# Substitutions in a nanobody against flavodoxin 1

The target, flavodoxin 1: MAITGIFFGSDTGNTENIAKMIQKQLGKDVADVHDIAKSSKEDLEGYDILLLGIPTWYYGEAQCDWDDFFPTLEEIDFNGKLVALFGCGDQEDYAEYFCDALGTIRDIIEPRGATIVGHWPTAGYHFEASKGLADDDHFVGLAIDEDRQPELTAERVEKWVKQVSAELHLDDILNA

The starting nanobody, numbered sequentially: EVQLVESGGGLVQAGGSLRLSCVASGISISNNLLAWYRQPPGNERDWVATIGNVRIAYADSVKGRFTVSRDNAKNTLYLQMNSLEPEDTATYYCWDLIKKIWGQGTLVTVSS

Predicted starting complex, target first:
Amino acid sequence: MAITGIFFGSDTGNTENIAKMIQKQLGKDVADVHDIAKSSKEDLEGYDILLLGIPTWYYGEAQCDWDDFFPTLEEIDFNGKLVALFGCGDQEDYAEYFCDALGTIRDIIEPRGATIVGHWPTAGYHFEASKGLADDDHFVGLAIDEDRQPELTAERVEKWVKQVSAELHLDDILNA
Amino acid sequence: EVQLVESGGGLVQAGGSLRLSCVASGISISNNLLAWYRQPPGNERDWVATIGNVRIAYADSVKGRFTVSRDNAKNTLYLQMNSLEPEDTATYYCWDLIKKIWGQGTLVTVSS
């Protein structure tokens, strides 16, 4: 059982593919990958370091498996856990709701003690509004747009994983 | 006001044992993510072990010889070091991954 748990929800497979890219970069010895649709409260509780991946649909709606899990997520004590968030959205067709689901998860877990790392710049995105902001210039996690900017995904994931690895001291663990 | 203070370092012969303590004040070691690091003379700081609420992870170089534990009542993290080798000579630090705070370090010297 790895030190890091990656939990994704995915309908079209994009967020699942991103979760697997993250695991590949961290290493299978460092990170396990789980589908939230098949996960329990105890599965999330079994990790001190969590990477949570959620796409945003339509007018800011969370992916359905995550939406079903939210009551369970509200039962978890996140004190002592480090969490990084990632997710997909469409910055053009849903420009007022871009990656809102990142904010939805943040709003559940942060009051419950989670320490969130992996804030990501809004520079290079073209959206109107997002509930997934940490501040004026950062998303609370990695925002990916496979519909409008698919050519940027690999570079964004690579850079974000390096940033998160440093913030979590996973680079030290990888080099041990 | 938040502090981590290591103690228990000293000189020990190869094959010996030593137990280090890291006493926390201003923070709780419960519901926390803590680590031991070491810095050999003239080298960079190396990861030794990490302890969270649910698991402990060890560097390959110390697996089976070192054990991390904690005493919540004393707000203290421990590193039990057995079968010590000269390569274990270093200043040992505790680190809080959440608060991003280092202790001051305690020197361990393993003689051959």
């Amino acid at each position: 059982m790895a030190i890091t748990g990656i939990f994704f929800g995915s309908d079209t497979g994009n967020t699942e593919n991103i979760a697997k890219m993250i695991q590949k970069q961290l290493g299978k010895d460092v990170a396990d990958v789980h589908d939230i649709a098949k996960s329990s409260k105890e599965d999330l509780e079994g990790y001190d370091i969590l990477l949570l991946g959620i796409p945003t649909w339509y007018y800011g709606e969370a992916q359905c498996d995550w939406d079903d899990f939210f009551p369970t997520l509200e039962e978890i004590d996140f004190n002592g856990k480090l969490v990084a968030l990632f997710g997909c959205g469409d910055q053009e067709d849903y420009a007022e709701y871009f990656c809102d689901a990142l904010g939805t998860i943040r709003d559940i877990i942060e009051p419950r003690g989670a320490t969130i790392v992996g804030h990501w710049p809004t520079a290079g995105y073209h959206f109107e509004a997002s509930k997934g902001l940490a501040d004026d210039d950062h998303f609370v996690g990695l925002a990916i747009d496979e519909d409008r900017q698919p050519e940027l995904t690999a570079e964004r994931v690579e850079k974000w994983v390096k940033q998160v690895s440093a913030e979590l001291h996973l680079d030290d663990i990888l080099n041990a | 006001e938040v502090q981590l203070v290591e103690s228990g370092g000293g000189l020990v012969q190869a094959g010996g044992s030593l137990r280090l303590s890291c006493v926390a004040s201003g923070i709780s070691i419960s519901n926390n993510l803590l680590a031991w690091y070491r810095q050999p003379p003239g080298n960079e700081r190396d990861w030794v072990a990490t302890i969270g609420n649910v698991r402990i992870a060890y560097a390959d170089s110390v697996k089976g010889r070192f054990t991390v534990s904690r005493d919540n009542a004393k707000n203290t993290l421990y590193l039990q070091m057995n079968s010590l080798e000269p390569e274990d000579t270093a200043t040992y630090y505790c680190w809080d991954l959440i608060k991003k705070i280092w202790g001051q370090g305690t020197l361990v010297t393993v003689s051959s």

All structures and effects on binding here are a prediction model's presumably reasonable guesses, and none was measured.

## L33R

In the binder's CDR1, L33 lay against target residues D48, I49 and L82. Arginine made a far poorer predicted binder, and the starting design remained the parent. The mutant could not be placed reliably on the target. Despite the nearby acid, a long, charged side chain probably suited the hydrophobic I49 and L82 badly.

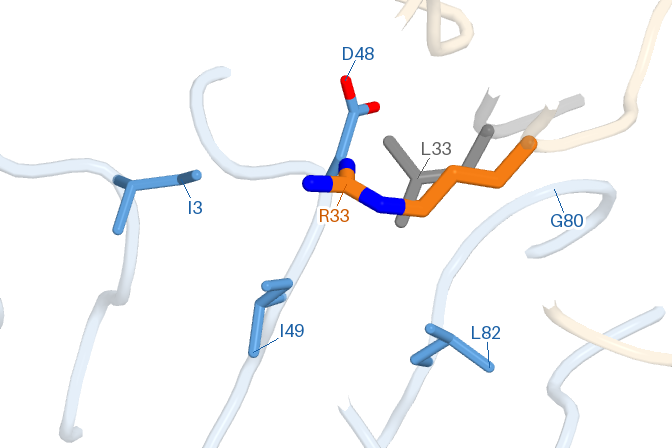
L33R near target D48, I49 and L82, with the old side chain gray, the new one orange and target residues blue. The close-ups each come from a single predicted structure, whose polar contacts are dashed; the text goes by what most predictions agree on, which may be fewer bonds.

## W95T

W95, in CDR3, rested against target H169 and hydrogen-bonded to it. With threonine, predicted binding was essentially unchanged, and the parent was kept. T95 made no lasting target contact, but binder L97 now met H169 through packing and a backbone hydrogen bond, which may have compensated.

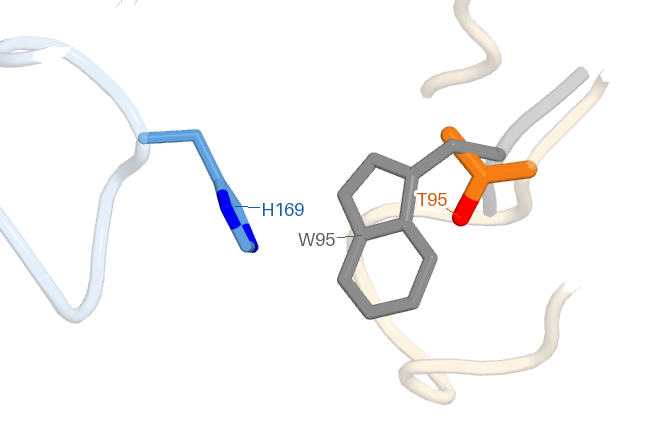
W95T beside target H169.

## V54T

V54, in CDR2, touched target G46 and Y47, while its backbone hydrogen-bonded to D48. Threonine was predicted to destabilize the complex. T54 kept the backbone bond and added hydrogen bonds to D48 and the G46 backbone, but lost Y47. The new bonds perhaps failed to repay the cost of stripping water from a hydroxyl.

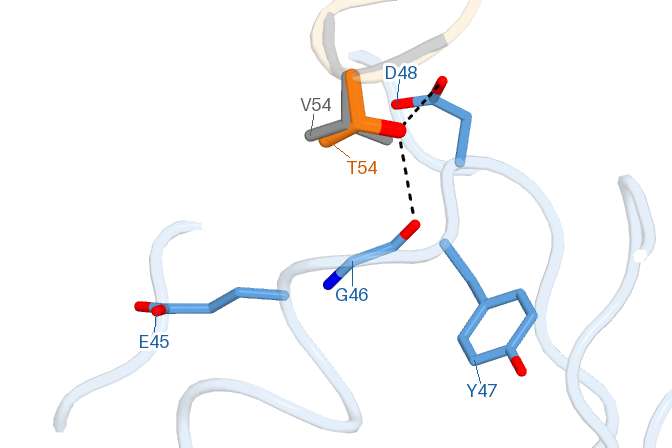
V54T with target G46, Y47 and D48.

## N31R/L97Q

N31, in CDR1, lay against target N79 and shared a backbone-to-backbone hydrogen bond with G80. L97, in CDR3, only grazed target L82 and L168. The pair was expected to reduce affinity and was dropped.

R31 formed a salt bridge with target D77 and bonded to the N79 backbone, while Q97 bonded to the target's L168 backbone and touched L168 and H169. However, the G80 bond disappeared, as did one from binder N53 to the N79 backbone, and these losses may have outweighed the gains.

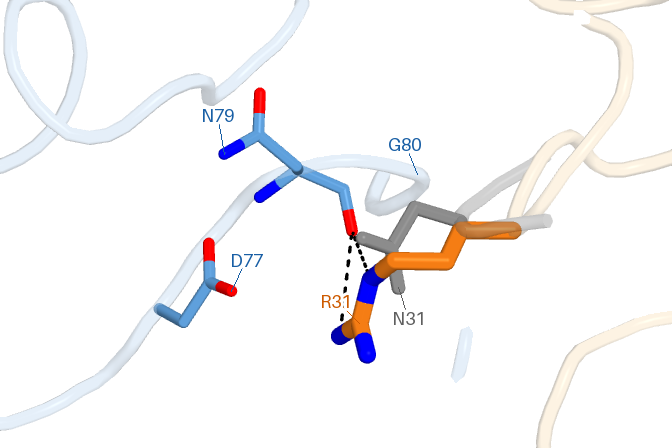
N31R with target D77, N79 and G80.

## A57M

A57, in CDR2, scarcely reached target I3. The methionine mutant was predicted to bind more tightly and became the parent. M57 packed against I3, so the longer side chain probably helped by covering hydrophobic surface. Binder V54 also shifted its packing from target Y47 to D48, and binder N53 lost its bond to target N79.

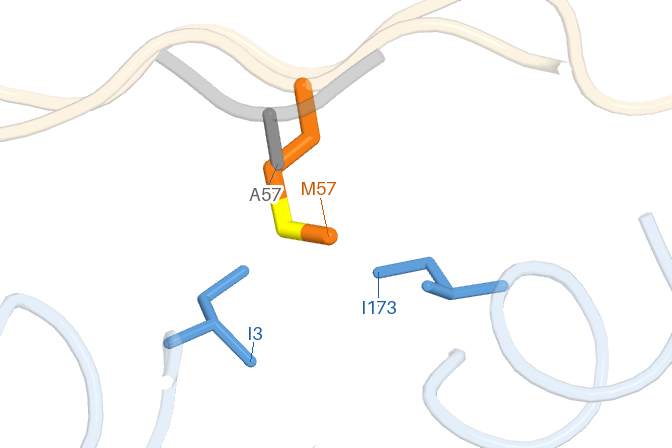
A57M with target I3 and I173.

## N31D/V54L/I98V

Binder N31 contacted target N79 and G80, V54 sat against target G46 and D48, and I98 in CDR3 covered target G80, L82 and T115. Predicted binding was greatly reduced.

D31 hardly met its former partners, L54 lacked the backbone bond to D48, and V98 retained only G80. Binder W95 also lost its hydrogen bond to target H169. The interface apparently loosened in several places, so no single substitution could be blamed.

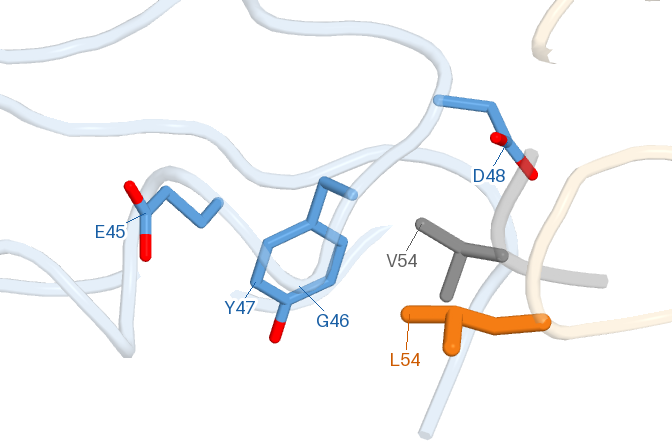
V54L with target G46, Y47 and D48.

## N31T/L33N/N53L

Binder N31 met target N79 and G80, L33 lay on target D48, I49 and L82, and the backbone of N53 in CDR2 bonded to D48. This mutant was predicted to bind far more weakly, and no dependable bound arrangement emerged. Putting polar asparagine on a hydrophobic patch was a plausible cause, though the other substitutions could have contributed.

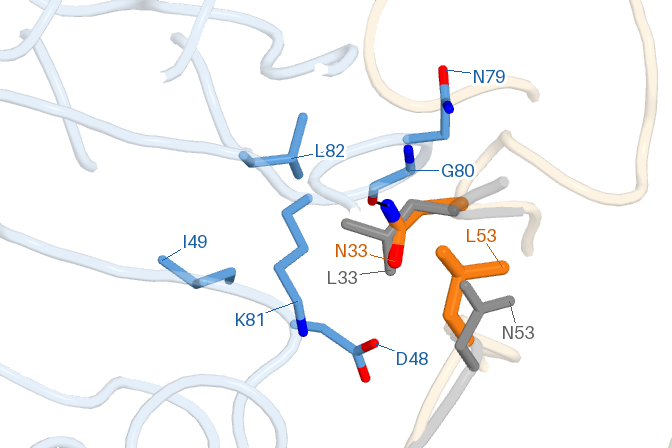
L33N and N53L among target D48, I49, N79 and L82.

## N53S/L97W

Binder N53 held target D48 through its backbone, while L97 skimmed target L82, L168 and H169. The result was a poorer predicted binder, leaving A57M as the parent.

S53 added a side-chain hydrogen bond to D48, and W97 packed against target L82, L168, H169 and I173. Elsewhere, binder V54 lost its hold on D48, and framework residue Y37 its bond to H169. Accommodating the new side chains may have pulled existing contacts apart.

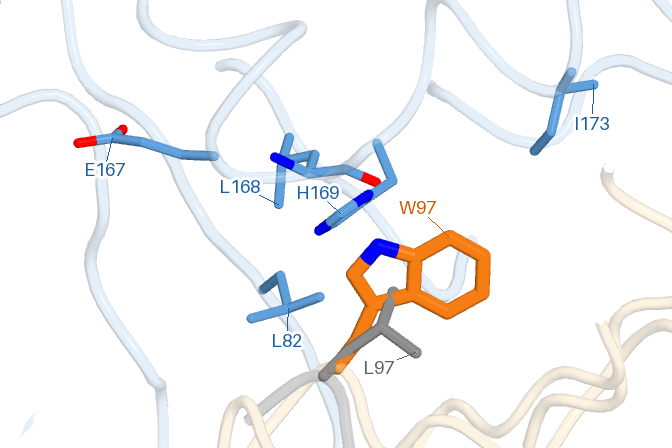
L97W with target L82, L168, H169 and I173.

## L33F/G52F

Binder L33 contacted target D48, I49 and L82, and G52 in CDR2 just brushed D48. The phenylalanines were predicted to destabilize the complex severely. The mutant's position on the target was too uncertain for contacts to be read. Crowding near D48 seemed likely, although either ring could have been responsible.

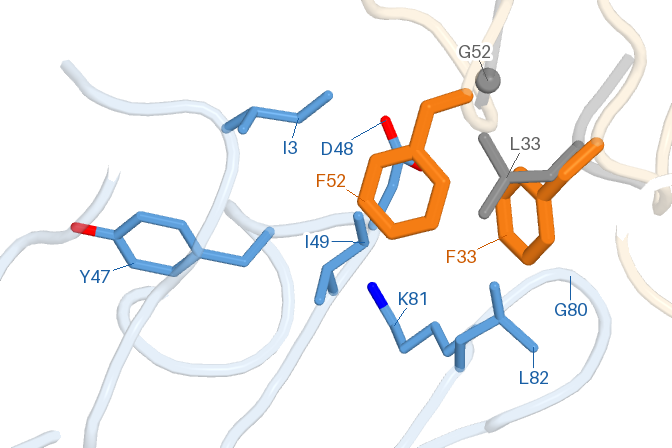
L33F/G52F laid onto the parent's pose, near target D48, I49 and L82.

## M57L/W95F

Binder M57 rested on target I3, and W95 both touched and hydrogen-bonded to target H169. Together, the substitutions were expected to enhance affinity, and both were carried forward.

L57 and F95 preserved the packing on I3 and H169. The hydrogen bonds to H169 from binder positions 95 and 37 disappeared, while N53 regained its bond to the target's N79 backbone. Bonding to the histidine therefore looked dispensable. The more compact side chains may have fitted better, but their effects were not separated.

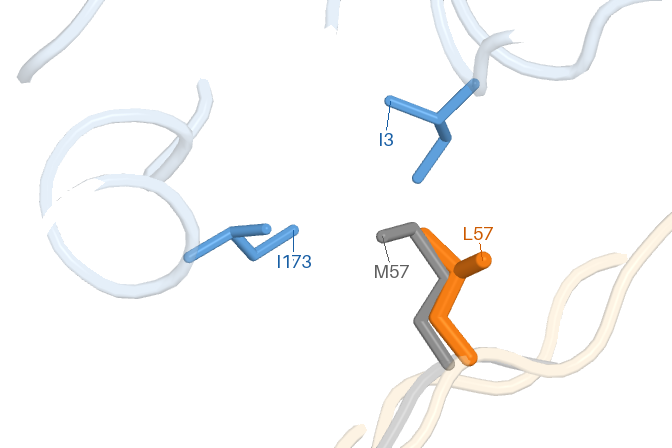
M57L with target I3 and I173.

## G52W/R55Y

Binder G52 lay at the edge of target D48. R55, also in CDR2, touched target M1, hydrogen-bonded to the G46 backbone and used its own backbone to bond to D48. Predicted binding was sharply reduced, and the mutant had no trustworthy placement. As with G52F, a large ring may not have fitted where glycine had been, though losing the arginine could also have mattered.

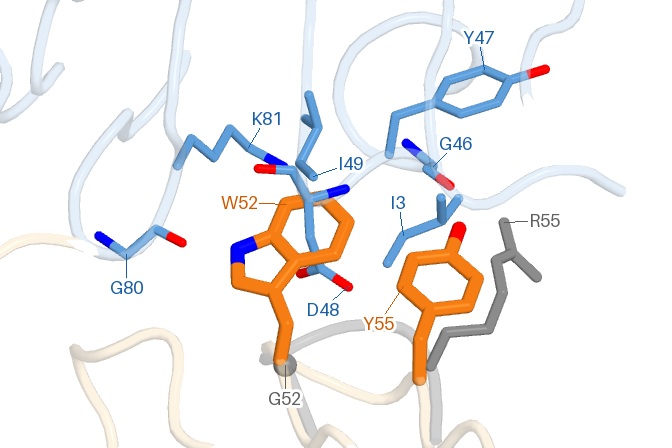
G52W/R55Y laid onto the parent's pose, near target I3, G46 and D48.

## N53R/L57F

Binder N53 hydrogen-bonded to target D48 and N79, and L57 leaned on target I3. Predicted binding stayed about the same, so neither substitution was kept.

R53 retained those bonds and reached target D77, forming a salt bridge and bonding to its backbone. F57 covered target A2 as well as I3. Binder N31, however, lost its backbone bond to target G80, possibly cancelling the gains.

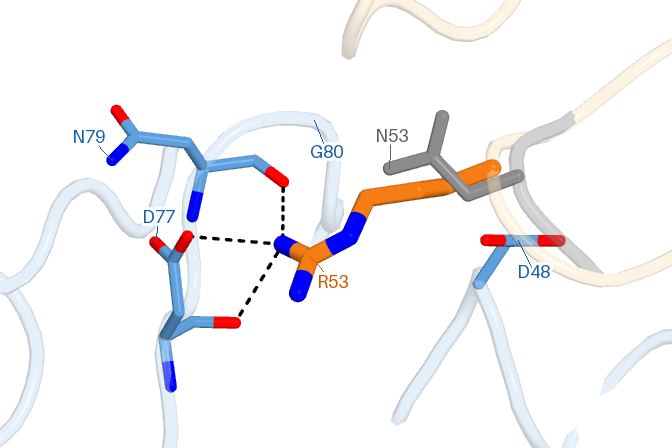
N53R with target D48, D77, N79 and G80.

## L33M/A59L/L97Y

Binder L33 sat on target D48, I49 and L82. A59, in CDR2, made only glancing contact with target A176, as did binder L97 with target L82, L168 and H169. The combination was predicted to stabilize the complex and became the parent.

M33 packed only against I49, but L59 now reached A176, and Y97 lay across L82 and L168. Filling out loosely contacted sites probably helped, with tyrosine taking over L82 from position 33. The credit belonged to the set, since none was tried alone.

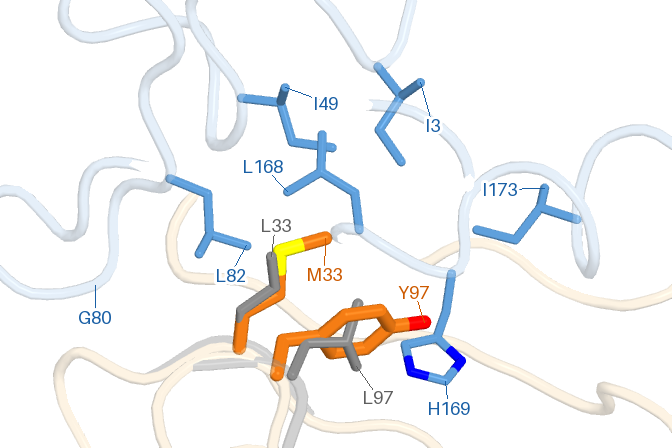
L33M and L97Y with target I49, L82 and L168.

## R55F/L59F/I98D

In this parent, R55 hydrogen-bonded to the backbone of target M1 and A2, and through its own backbone to D48. L59 touched target A176, and I98 covered target G80, L82 and T115. The mutant was predicted to bind more weakly.

F55 traded the M1 and A2 bonds for packing on target I3, F59 stayed on A176, and D98 lost T115. Binder M33 gained contact with D48 and L82, but N31 and N53 lost their bonds to target G80 and N79. The missing bonds and a charge beside L82 were both plausible costs.

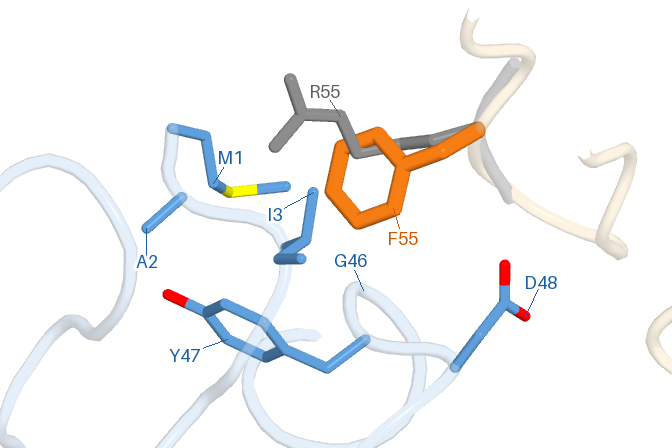
R55F with target M1, A2, I3 and D48.

## L59W

Binder L59 rested against target A176. Tryptophan left predicted binding about unchanged, and leucine stayed. W59 touched the same residue, while binder R55 picked up a bond to the target's G46 backbone. A small alanine presumably offered little extra surface for the larger ring.

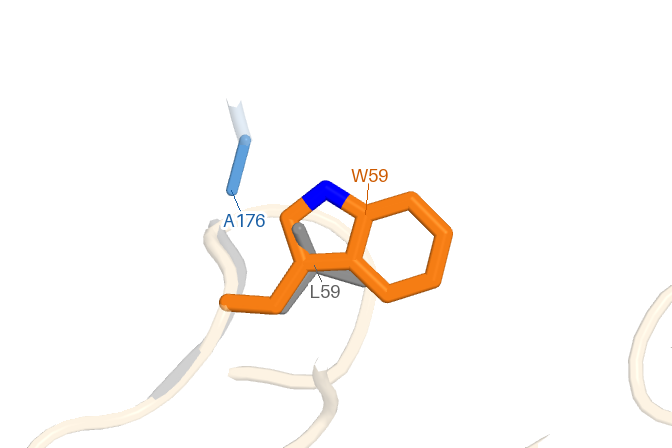
L59W beside target A176.

## G52N/I98Q

Binder G52 was only just in reach of target D48, and I98 lay over target G80, L82 and T115. These substitutions were expected to reduce affinity greatly and were discarded.

N52 packed against D48, and Q98 bonded to the G80 backbone while still touching L82 and T115. Binder M33 reached L82, and K100 gained a salt bridge with target E167. Yet binder N31, N53 and V54 lost their hydrogen bonds to target G80, N79 and D48, respectively. A side chain at position 52 may have displaced the loops, although glutamine's share was unknown.

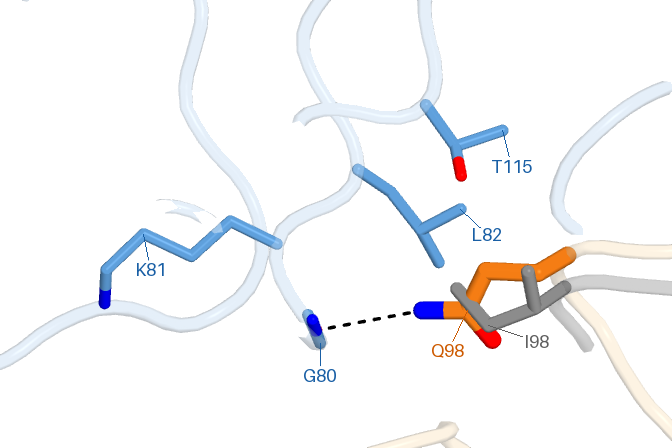
I98Q with target G80, L82 and T115.

## L33M/A57L/A59L/W95F/L97Y

The best design overall carried these substitutions and was a far better predicted binder than the starting nanobody, with a confidently modelled interface.

Its sequence: EVQLVESGGGLVQAGGSLRLSCVASGISISNNMLAWYRQPPGNERDWVATIGNVRILYLDSVKGRFTVSRDNAKNTLYLQMNSLEPEDTATYYCFDYIKKIWGQGTLVTVSS

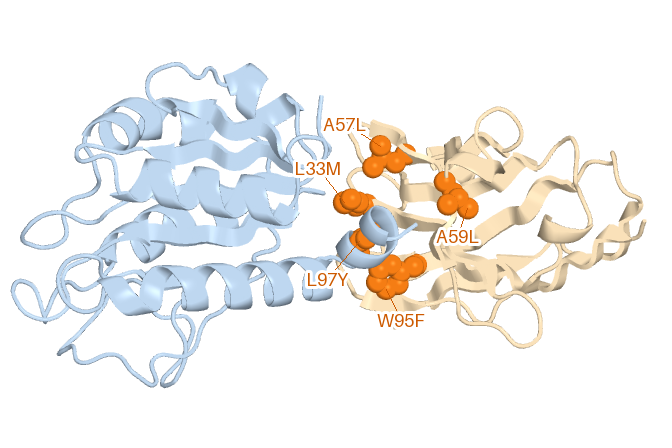
The whole final complex, with the target pale blue, the binder pale orange and side chains that differ from the start as orange spheres.

The predictions favored fuller hydrophobic packing around an intact set of backbone hydrogen bonds. On the binder, that meant leucine or methionine at 33 against target I49, and at 57 against target I3. Isoleucine at 98 covered target G80, L82 and T115. As parts of combinations, leucine at 59 suited target A176, phenylalanine at 95 suited H169, and tyrosine at 97 suited L82 and L168. Framework residues Y37 and W47 contacted the target around D172 but were never varied.

For polar contacts, the predictions favored keeping binder N31 bonded to target G80, N53 to target N79, and R55 to target M1 and A2, with the backbone of binder residues 53 to 55 holding target D48. Valine was preferred at 54 and glycine at 52.

They disfavored arginine at 33 and threonine at 54, along with combinations that enlarged G52, replaced N31, put asparagine or phenylalanine at 33, or made I98 smaller or polar. Extra bulk at 59 brought no predicted gain, and neither did new salt bridges in mutants that lost the backbone bond to target G80.